The target is a DUF6894 family protein from Devosia nitrariae, possibly just one domain of it. An antibody Fv is modelled against a site made of its N-terminal strand, neighbouring loops and one side of a helix.

Target sequence: MPHYFFDVENGSAFRDYVGRDLASLQAAKREADEALSAAVKNDLSRDTRRDIAINVRDEASIVVLRVALSYSATPPLPQG

Starting Fv: VH: QVQLQESGPGLVAPSQSLSITCTVSGFSLTSYEINWVRQPPGKGLEWLGMIHRSGRASYNSALKSRLSISKDNSKSQVFLKMNSLHTDDTARYYCARIDDSDRDYWGQGTTVTVSS VL: DIVLTQSPASLSASVGETVTITCRASGNVLNRFAWYQQKQGKSPQLLVYYATNLADGVPSRFSGSGSGTQYSLKINSLQPDDFGSYYCQHAFGLITFGGGTKLEIK

A model of the two together, with the target as the first chain:
């Protein structure tokens, strides 16, 4: 069964040394999407701009999938 | 049937090295990773490290400088070595196949006492 | 490193009661989270994996919940066989166990 690692980029980098066995890259994508969703829920209320990414690496340390979300909540421009 | 069995020295003097062998059966070390976990008497579980099926090892950050994990796939054996032993290293040492799935497998553990 | 804070450290309860053990992570562990039971003198036994899934053979009176940084194990209708120690564990980045909860008969 293939093994995948899920590195997180969220202002700083966090490397996954343990990883998980998953049947396919499609399964790894579903896990990365879930991880991204969970990270967004925990952080959005604190920032006006947030870039979060999950890099999925295989056992050869090659990034085989990247899922990312960019969020911004900026004030409207002043009316002149 | 999946089995893991630890074999270690029992009693070791401080400053010496500890070597423990985990012998596995019912699966191939080329397909599964093996974890090392210890438990001091009356205390909780502490993960020491793992060896991936590829042969690459990862370690507990606090212990990394003293640990080495290796394996021999053909003999179905995984090896834990810990240098510069202290009395605090007295514990029951387990090897385990922790797959983050509906079942994992643990050896019965082997007790190592570090004492003068 | 992500630290797990498990509470309570000990808990007394009677057969038939419902108890909850909690575990807080210092950072998001992406549901890579498990619960273990350990009887005195025995190896740890998996109860829950990936936050909410029951391990093979575990009775349905056990349930895991939580996500992100907050996780709980609930044991409904305690049986005599449920007394022992419980550990939370995460497997994101590295592996870490919580400090444990000793569940004793009242």
């Amino acid at each position: 069964m293939p093994h995948y690692f899920f590195d997180v980029e969220n202002g700083s980098a966090f490397r996954d040394y343990v990883g998980r066995d998953l049947a396919s890259l499609q399964a790894a994508k579903r896990e990365a999407d879930e991880a991204l969703s969970a990270a967004v829920k925990n952080d959005l209320s604190r920032d006006t701009r947030r870039d979060i990414a999950i890099n999925v690496r295989d056992e050869a340390s090659i990034v085989v999938l990247r899922v990312a979300l960019s969020y911004s909540a900026t004030p409207p421009l002043p009316q002149g | 049937q999946v089995q893991l069995q630890e074999s270690g020295p029992g009693l070791v003097a401080p400053s010496q090295s500890l070597s423990i062998t985990c012998t596995v059966s019912g699966f191939s070390l080329t397909s599964y990773e093996i974890n090392w976990v210890r438990q001091p008497p009356g205390k909780g579980l502490e993960w020491l490290g793992m060896i991936h099926r590829s042969g690459r090892a990862s370690y507990n950050s606090a212990l990394k400088s003293r640990l080495s994990i290796s394996k021999d796939n053909s003999k179905s054996q995984v090896f834990l070595k810990m240098n510069s032993l202290h009395t605090d290293d007295t514990a029951r040492y387990y090897c385990a196949r922790i797959d983050d799935s509906d079942r994992d497998y643990w050896g019965q553990g082997t007790t190592v006492t570090v004492s003068s | 490193d992500i630290v797990l804070t498990q509470s309570p450290a000990s808990l007394s309860a009677s057969v038939g009661e419902t108890v909850t053990i909690t575990c807080r992570a210092s950072g998001n562990v992406l549901n890579r989270f498990a619960w273990y039971q350990q009887k005195q003198g025995k190896s740890p036994q998996l109860l829950v994996y990936y936050a909410t899934n029951l391990a093979d053979g575990v009775p349905s009176r056990f349930s895991g919940s939580g996500s992100g940084t907050q996780y709980s194990l609930k044991i409904n209708s305690l049986q005599p066989d449920d007394f022992g120690s419980y550990y939370c564990q995460h497997a994101f980045g590295l592996i870490t166990f919580g400090g444990g909860t000793k569940l004793e008969i009242k």

All structures here are predictions, and every effect on binding is a computed judgement of the modelled interface, not a measurement. Numbering runs sequentially along each chain rather than following an antibody scheme. Binder residues carry VH or VL, and the rest belong to the target.

At the start, VL CDR3 lies along the target's Phe14 to Val18 stretch, VL CDR1 reaches the helix, and VH CDR2 sits by Met1, Asp21 and Glu59. Each design is compared with the template, meaning the best sequence so far.

## Design 1

VH E33Y and S54V with VL G93L and I95V leave predicted affinity about unchanged. VH Tyr33 gains a hydrogen bond to His3, and VL Leu93 packs against Phe14 and Asp16. However, Leu93 keeps only one of the glycine's three hydrogen-bond partners, Tyr17, and the shorter VL Val95 only grazes Val18. Gains and losses may cancel, and the template stays.

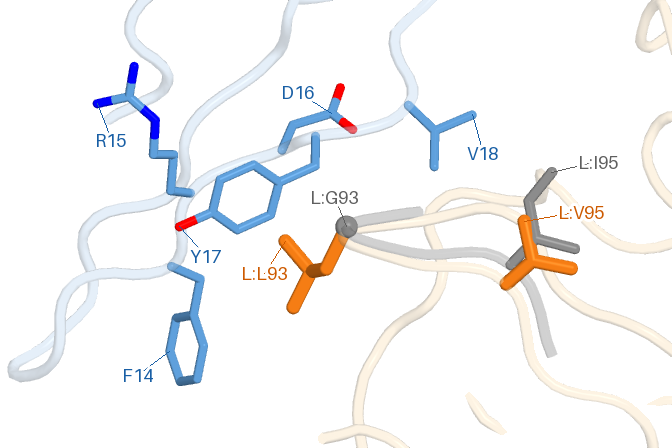
VL G93L and I95V beside target Phe14 to Val18, with old side chains gray, new ones orange and target residues blue. Each close-up shows one of several predicted models, with close polar atoms joined by dashes; a bond that most other predictions lack is treated as absent in the text.

## Design 2

With VH H52N and R53K plus VL R32N and F92Y, predicted affinity falls sharply. The model cannot place this Fv reliably, so there are no new contacts to read. In the template, VH Arg53 forms salt bridges with Asp21 and Glu59, and VL Arg32 with Asp16. Lysine keeps the charge with less reach, while asparagine drops it, so weaker charge pairing is a plausible cause.

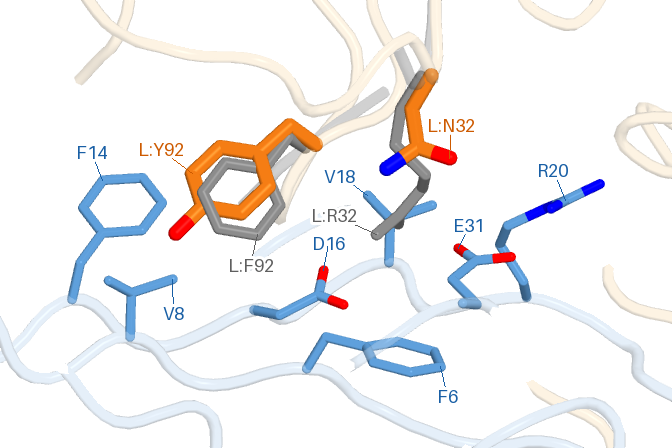
VL F92Y and R32N overlaid on the template pose, near Phe6, Phe14, Asp16 and Arg20.

## Design 3

The predicted effect of VH S58Y and D100Q with VL N28S and F92V is strongly negative. No dependable pose emerges. Glutamine cannot reproduce VH Asp100's salt bridge with Arg20, and valine is probably too small to cover Val8, Phe14 and Asp16 as VL Phe92 does.

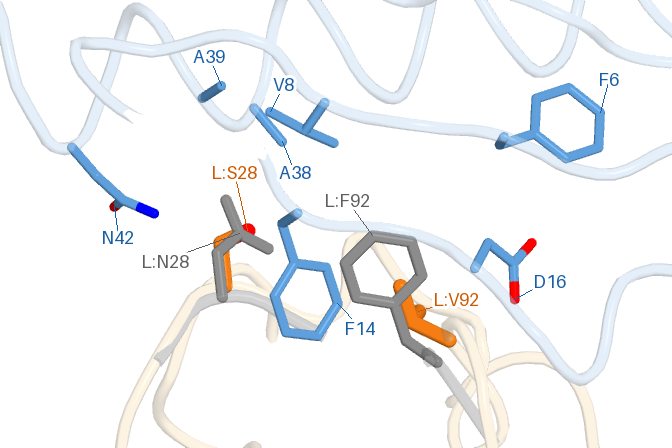
VL F92V and N28S on the template pose, near Val8, Phe14, Asp16 and Ala38.

## Design 4

Combining VH H52A, R53P and S54K with VL Y50D gives an Fv predicted to bind much more weakly. Its placement is uncertain. The swaps remove the side chains that hydrogen-bond to the Tyr17 and Met1 backbones, along with the VL Tyr50 ring that rests on Arg20 and Glu31. Proline may also distort VH CDR2.

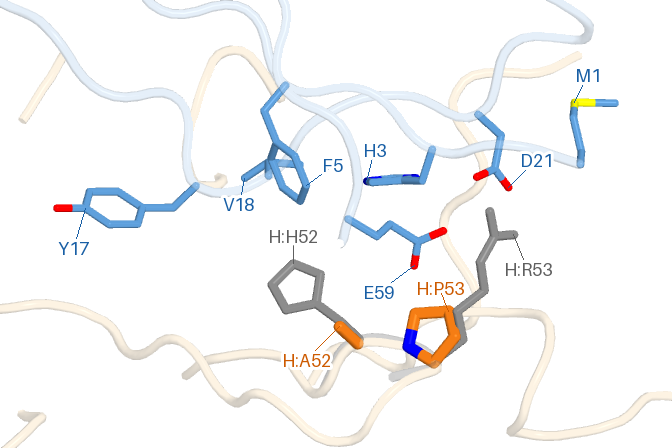
VH R53P and H52A superimposed on the template pose, with Met1, Tyr17, Asp21 and Glu59.

## Design 5

After VH R53L and S58I, predicted affinity decreases. The docking is again unresolved. Leucine offers nothing polar to Asp21, Glu59 or the Met1 backbone, which makes it the likelier cause, although a branched VH Ile58 beside Tyr17 could contribute.

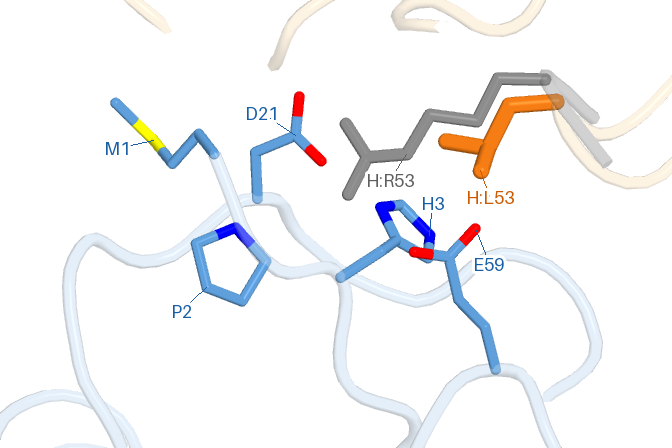
VH R53L on the template pose, near Met1, Asp21 and Glu59.

## Design 6

With VH I98L and VL F92Y, predicted affinity rises sharply. VL Tyr92 gives up packing on Val8 but still lies against Phe14 and Asp16, and it gains a hydrogen bond to the Phe6 backbone. The added hydroxyl lets one side chain supply both packing and a polar anchor. VL Tyr50 also trades its Glu31 contact for a hydrogen bond to Arg20.

VH position 98 has no consistent target contact either way, so the tyrosine probably matters more, though it is not tested alone. Its presence in design 2 suggests the other swaps caused that loss. This becomes the template.

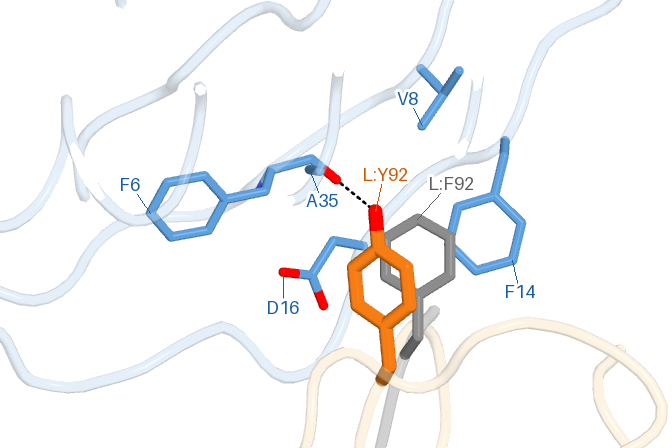
VL F92Y among Phe6, Val8, Phe14 and Asp16.

## Design 7

VH H52Q and S101T with VL T52S have a negative predicted effect. The pose shifts: VH His52 touched Phe5 and hydrogen-bonded to the Tyr17 backbone, whereas VH Gln52 bonds to the Gly19 and Asp21 backbones. VL Ser52 picks up Asn42, but VH Met50 leaves Val18 and VH Arg53 loses its Asp21 salt bridge. The new hydrogen bonds apparently do not repay what the shift costs.

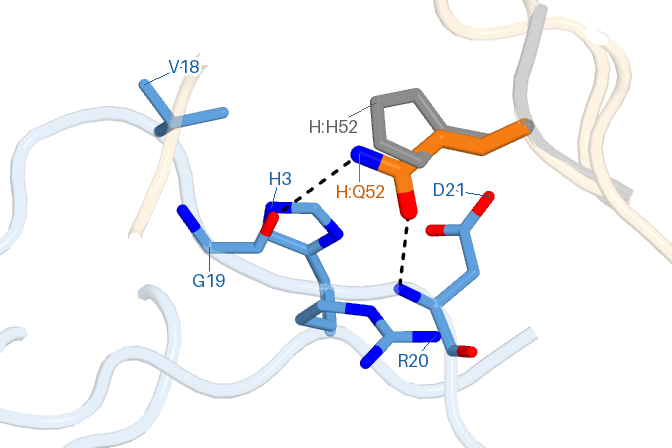
VH H52Q near Gly19, Arg20 and Asp21, with the template laid onto the new pose.

## Design 8

Predicted affinity decreases steeply with VL R32Y, A91I and I95W. The model settles on no clear arrangement. Tyrosine cannot replace VL Arg32's salt bridge to Asp16, and the other two swaps add bulk beside Val18, where room may be limited.

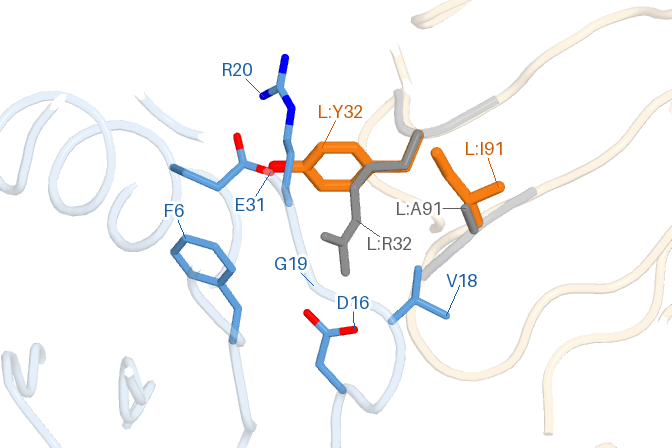
VL R32Y and A91I on the template pose, around Asp16, Val18 and Arg20.

## Design 9

For VH S54N with VL L30R, L94F and I95L, the predicted effect is strongly negative. Three aliphatic contacts change together: VL Leu30 on Ala35, VL Leu94 on Tyr17 and VL Ile95 on Val18. A charged arginine seems a poor partner for alanine, but without a trustworthy pose the cause stays open.

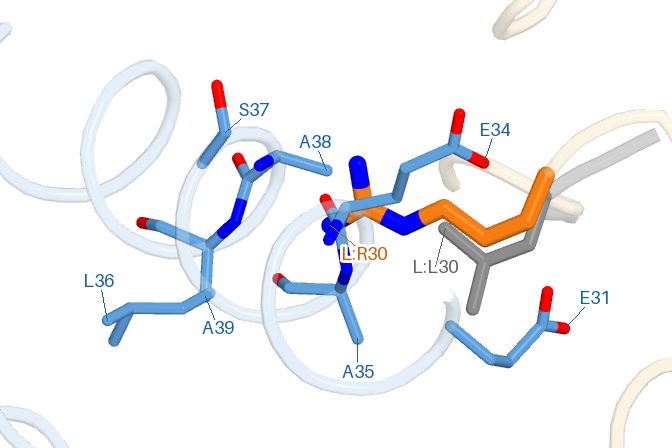
VL L30R overlaid on the template pose, by Glu34, Ala35 and Ala38.

## Design 10

An Fv carrying VH R53Y with VL R32H and A91F is predicted to bind far more weakly. Its position is poorly defined. Both salt-bridging arginines become largely neutral rings facing acidic residues, and VL Phe91 may crowd Val18.

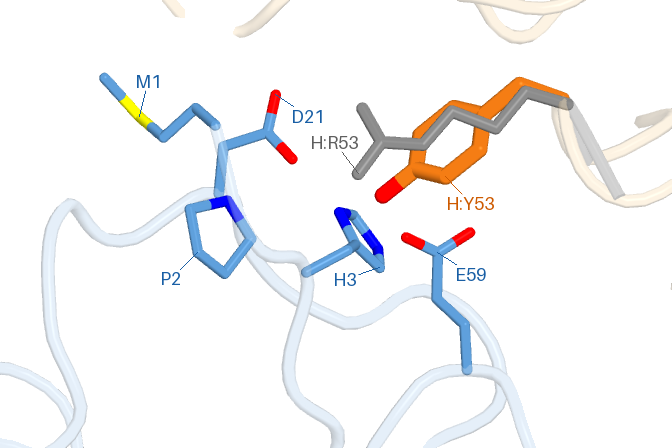
VH R53Y on the template pose, beside Met1, Asp21 and Glu59.

## Design 11

With VH R53S and S58T plus VL L30N and G93S, predicted affinity falls a long way. No reliable complex results. VH Ser53 is too short and uncharged to bridge the acids, and VL Asn30 puts a polar group against Ala35. VL Ser93 might disturb backbone pairing, though design 1 tolerated leucine there.

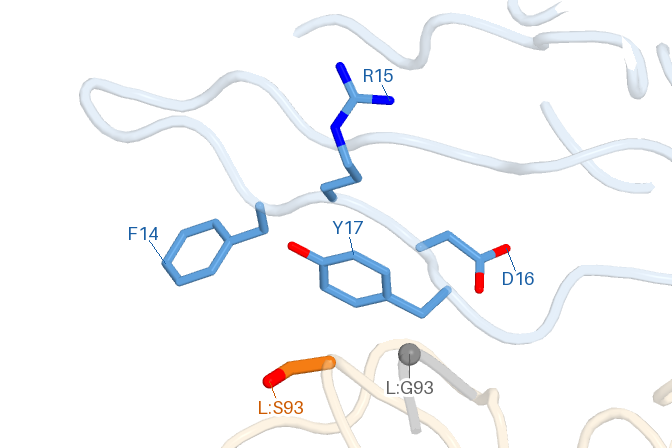
VL G93S next to Phe14, Arg15, Asp16 and Tyr17.

## Design 12

VH S54T, S58A and S101T give an increase in predicted affinity. VH Thr54 now packs against Glu59 and VH Ala58 against Tyr17, where the serines made only glancing contact. VH Thr101 has no stable partner here. Each swap makes a serine slightly more hydrophobic, which may tighten the interface edge without moving the main contacts. All three enter the template.

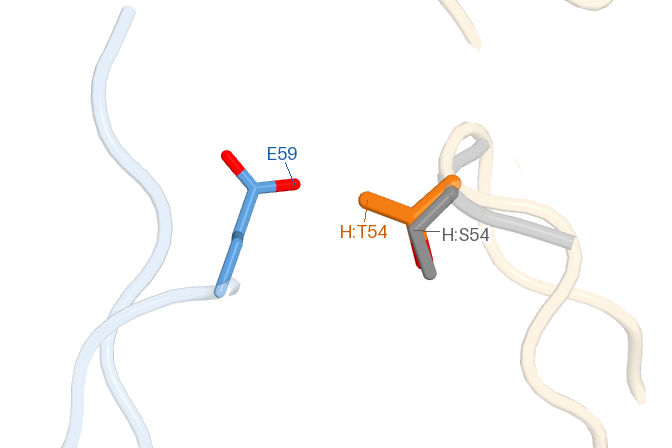
VH S54T beside Glu59.

## Design 13

The predicted effect of VH R56M with VL L30T and A91V is heavily negative. The model is unsure where this Fv sits. Methionine cannot maintain VH Arg56's hydrogen bond to Ser61, VL Thr30 may fall short of Ala35, and VL position 91 again grows beside Val18.

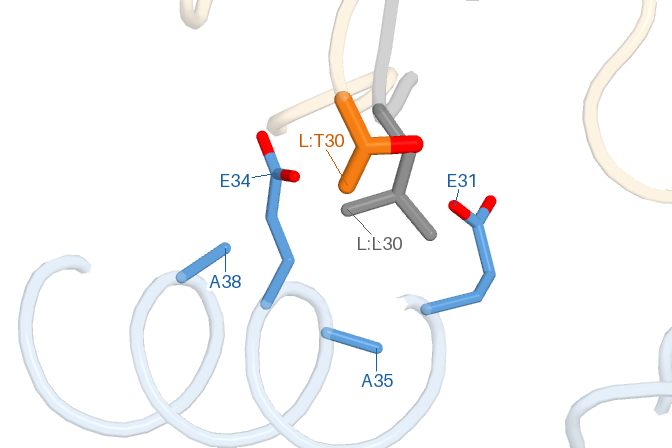
VL L30T on the template pose, near Glu31, Glu34, Ala35 and Ala38.

## Design 14

Predicted affinity falls steeply with VH R53Y plus VL R32L and Y50E. The pose is indeterminate. Both arginines lose their charge, and VL Tyr50 no longer offers Arg20 a ring and hydroxyl. Glutamate could in principle pair with Arg20, but it does not rescue this combination.

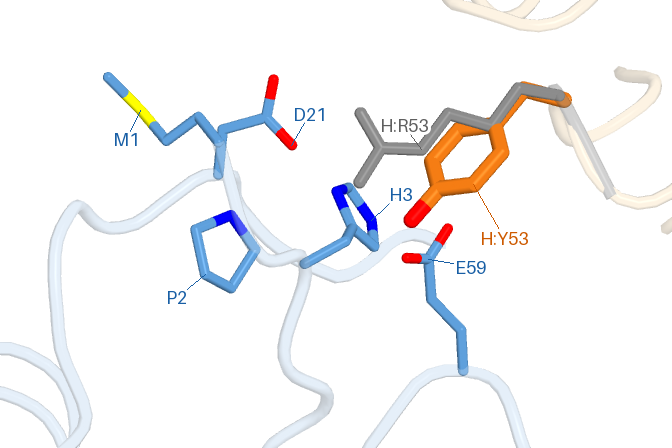
VH R53Y superimposed on the template pose, facing Met1, Asp21 and Glu59.

## Design 15

With VH D100S and VL R32K, Y50L and L94F, the Fv is predicted to bind much more weakly. No convincing docking is found. Three swaps alter partners of Arg20, taking away its salt bridge, its tyrosine hydrogen bond and the arginine packed against it. Keeping a positive charge at VL position 32 is not enough here.

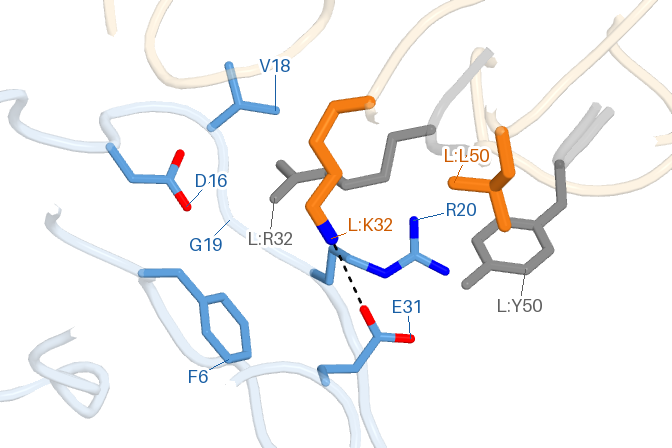
VL R32K and Y50L around Asp16, Arg20 and Glu31.

## Design 16

VL N28A, L30E, Y50F and I95L bring a large decrease in predicted affinity. The geometry remains uncertain. VL Glu30 would replace packing on Ala35 with a negative charge near Glu31 and Glu34, while VL Phe50 lacks the hydroxyl for bonding to Arg20. Either could be costly.

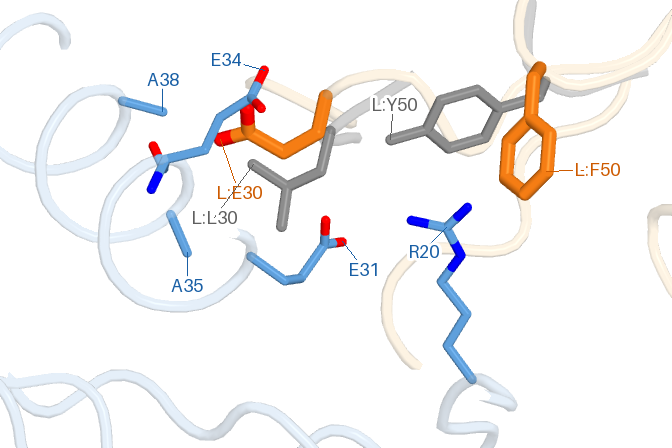
VL L30E and Y50F on the template pose, near Arg20, Glu31, Glu34 and Ala35.

## Design 17

With VH E33A, D99K and R103L plus VL A91G, predicted affinity rises. The swapped residues make little contact: VH Ala33 loses a faint touch on His3 and Val18, VH Lys99 brushes Asp21, VL Gly91 still skims Val18, and VH Leu103 has no regular partner.

Nearby, VH Asp100 gains backbone-mediated hydrogen bonds with Asp21 despite their like charges, while VH Arg53 loses its bridge to that residue. Removing two acids may help VH CDR3 settle against this acidic patch, but the contacts single out no swap. All four are kept.

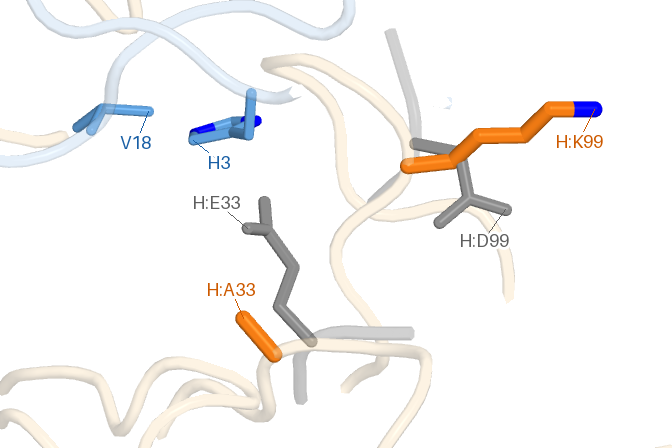
VH E33A and D99K with His3 and Val18.

## What the target wants

Design 17 is the best overall, with a confidently modelled interface and far higher predicted affinity than the start. It carries VH E33A, S54T, S58A, I98L, D99K, S101T and R103L, plus VL A91G and F92Y.

Final Fv: VH: QVQLQESGPGLVAPSQSLSITCTVSGFSLTSYAINWVRQPPGKGLEWLGMIHRTGRAAYNSALKSRLSISKDNSKSQVFLKMNSLHTDDTARYYCARLKDTDLDYWGQGTTVTVSS VL: DIVLTQSPASLSASVGETVTITCRASGNVLNRFAWYQQKQGKSPQLLVYYATNLADGVPSRFSGSGSGTQYSLKINSLQPDDFGSYYCQHGYGLITFGGGTKLEIK

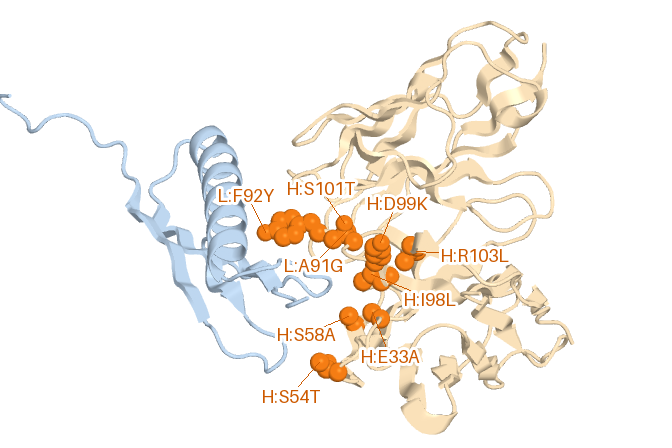
The final complex, with target pale blue, binder pale orange and side chains that differ from the start as orange spheres.

The predictions favor a VL CDR3 that follows the target backbone: tyrosine at 92 reaching Phe6, glycine at 93 pairing with Asp16 through Val18, and aliphatic residues at 94 and 95 on Tyr17 and Val18. They favor arginine at VL 32 for Asp16 and Glu31, and at VH 53 for Glu59 and the Met1 backbone. Arg20 is best served by VH Asp100 and VL Tyr50, the Tyr17 backbone by VH His52, and Ala35 by hydrophobic VL Leu30.

At the edge, the predictions prefer small side chains such as VH Thr54 and Ala58. They argue against replacing either arginine, stripping Arg20 of its partners, making VL 30 polar or enlarging VL 91. Since every swap comes bundled with others, these are patterns across designs rather than isolated effects.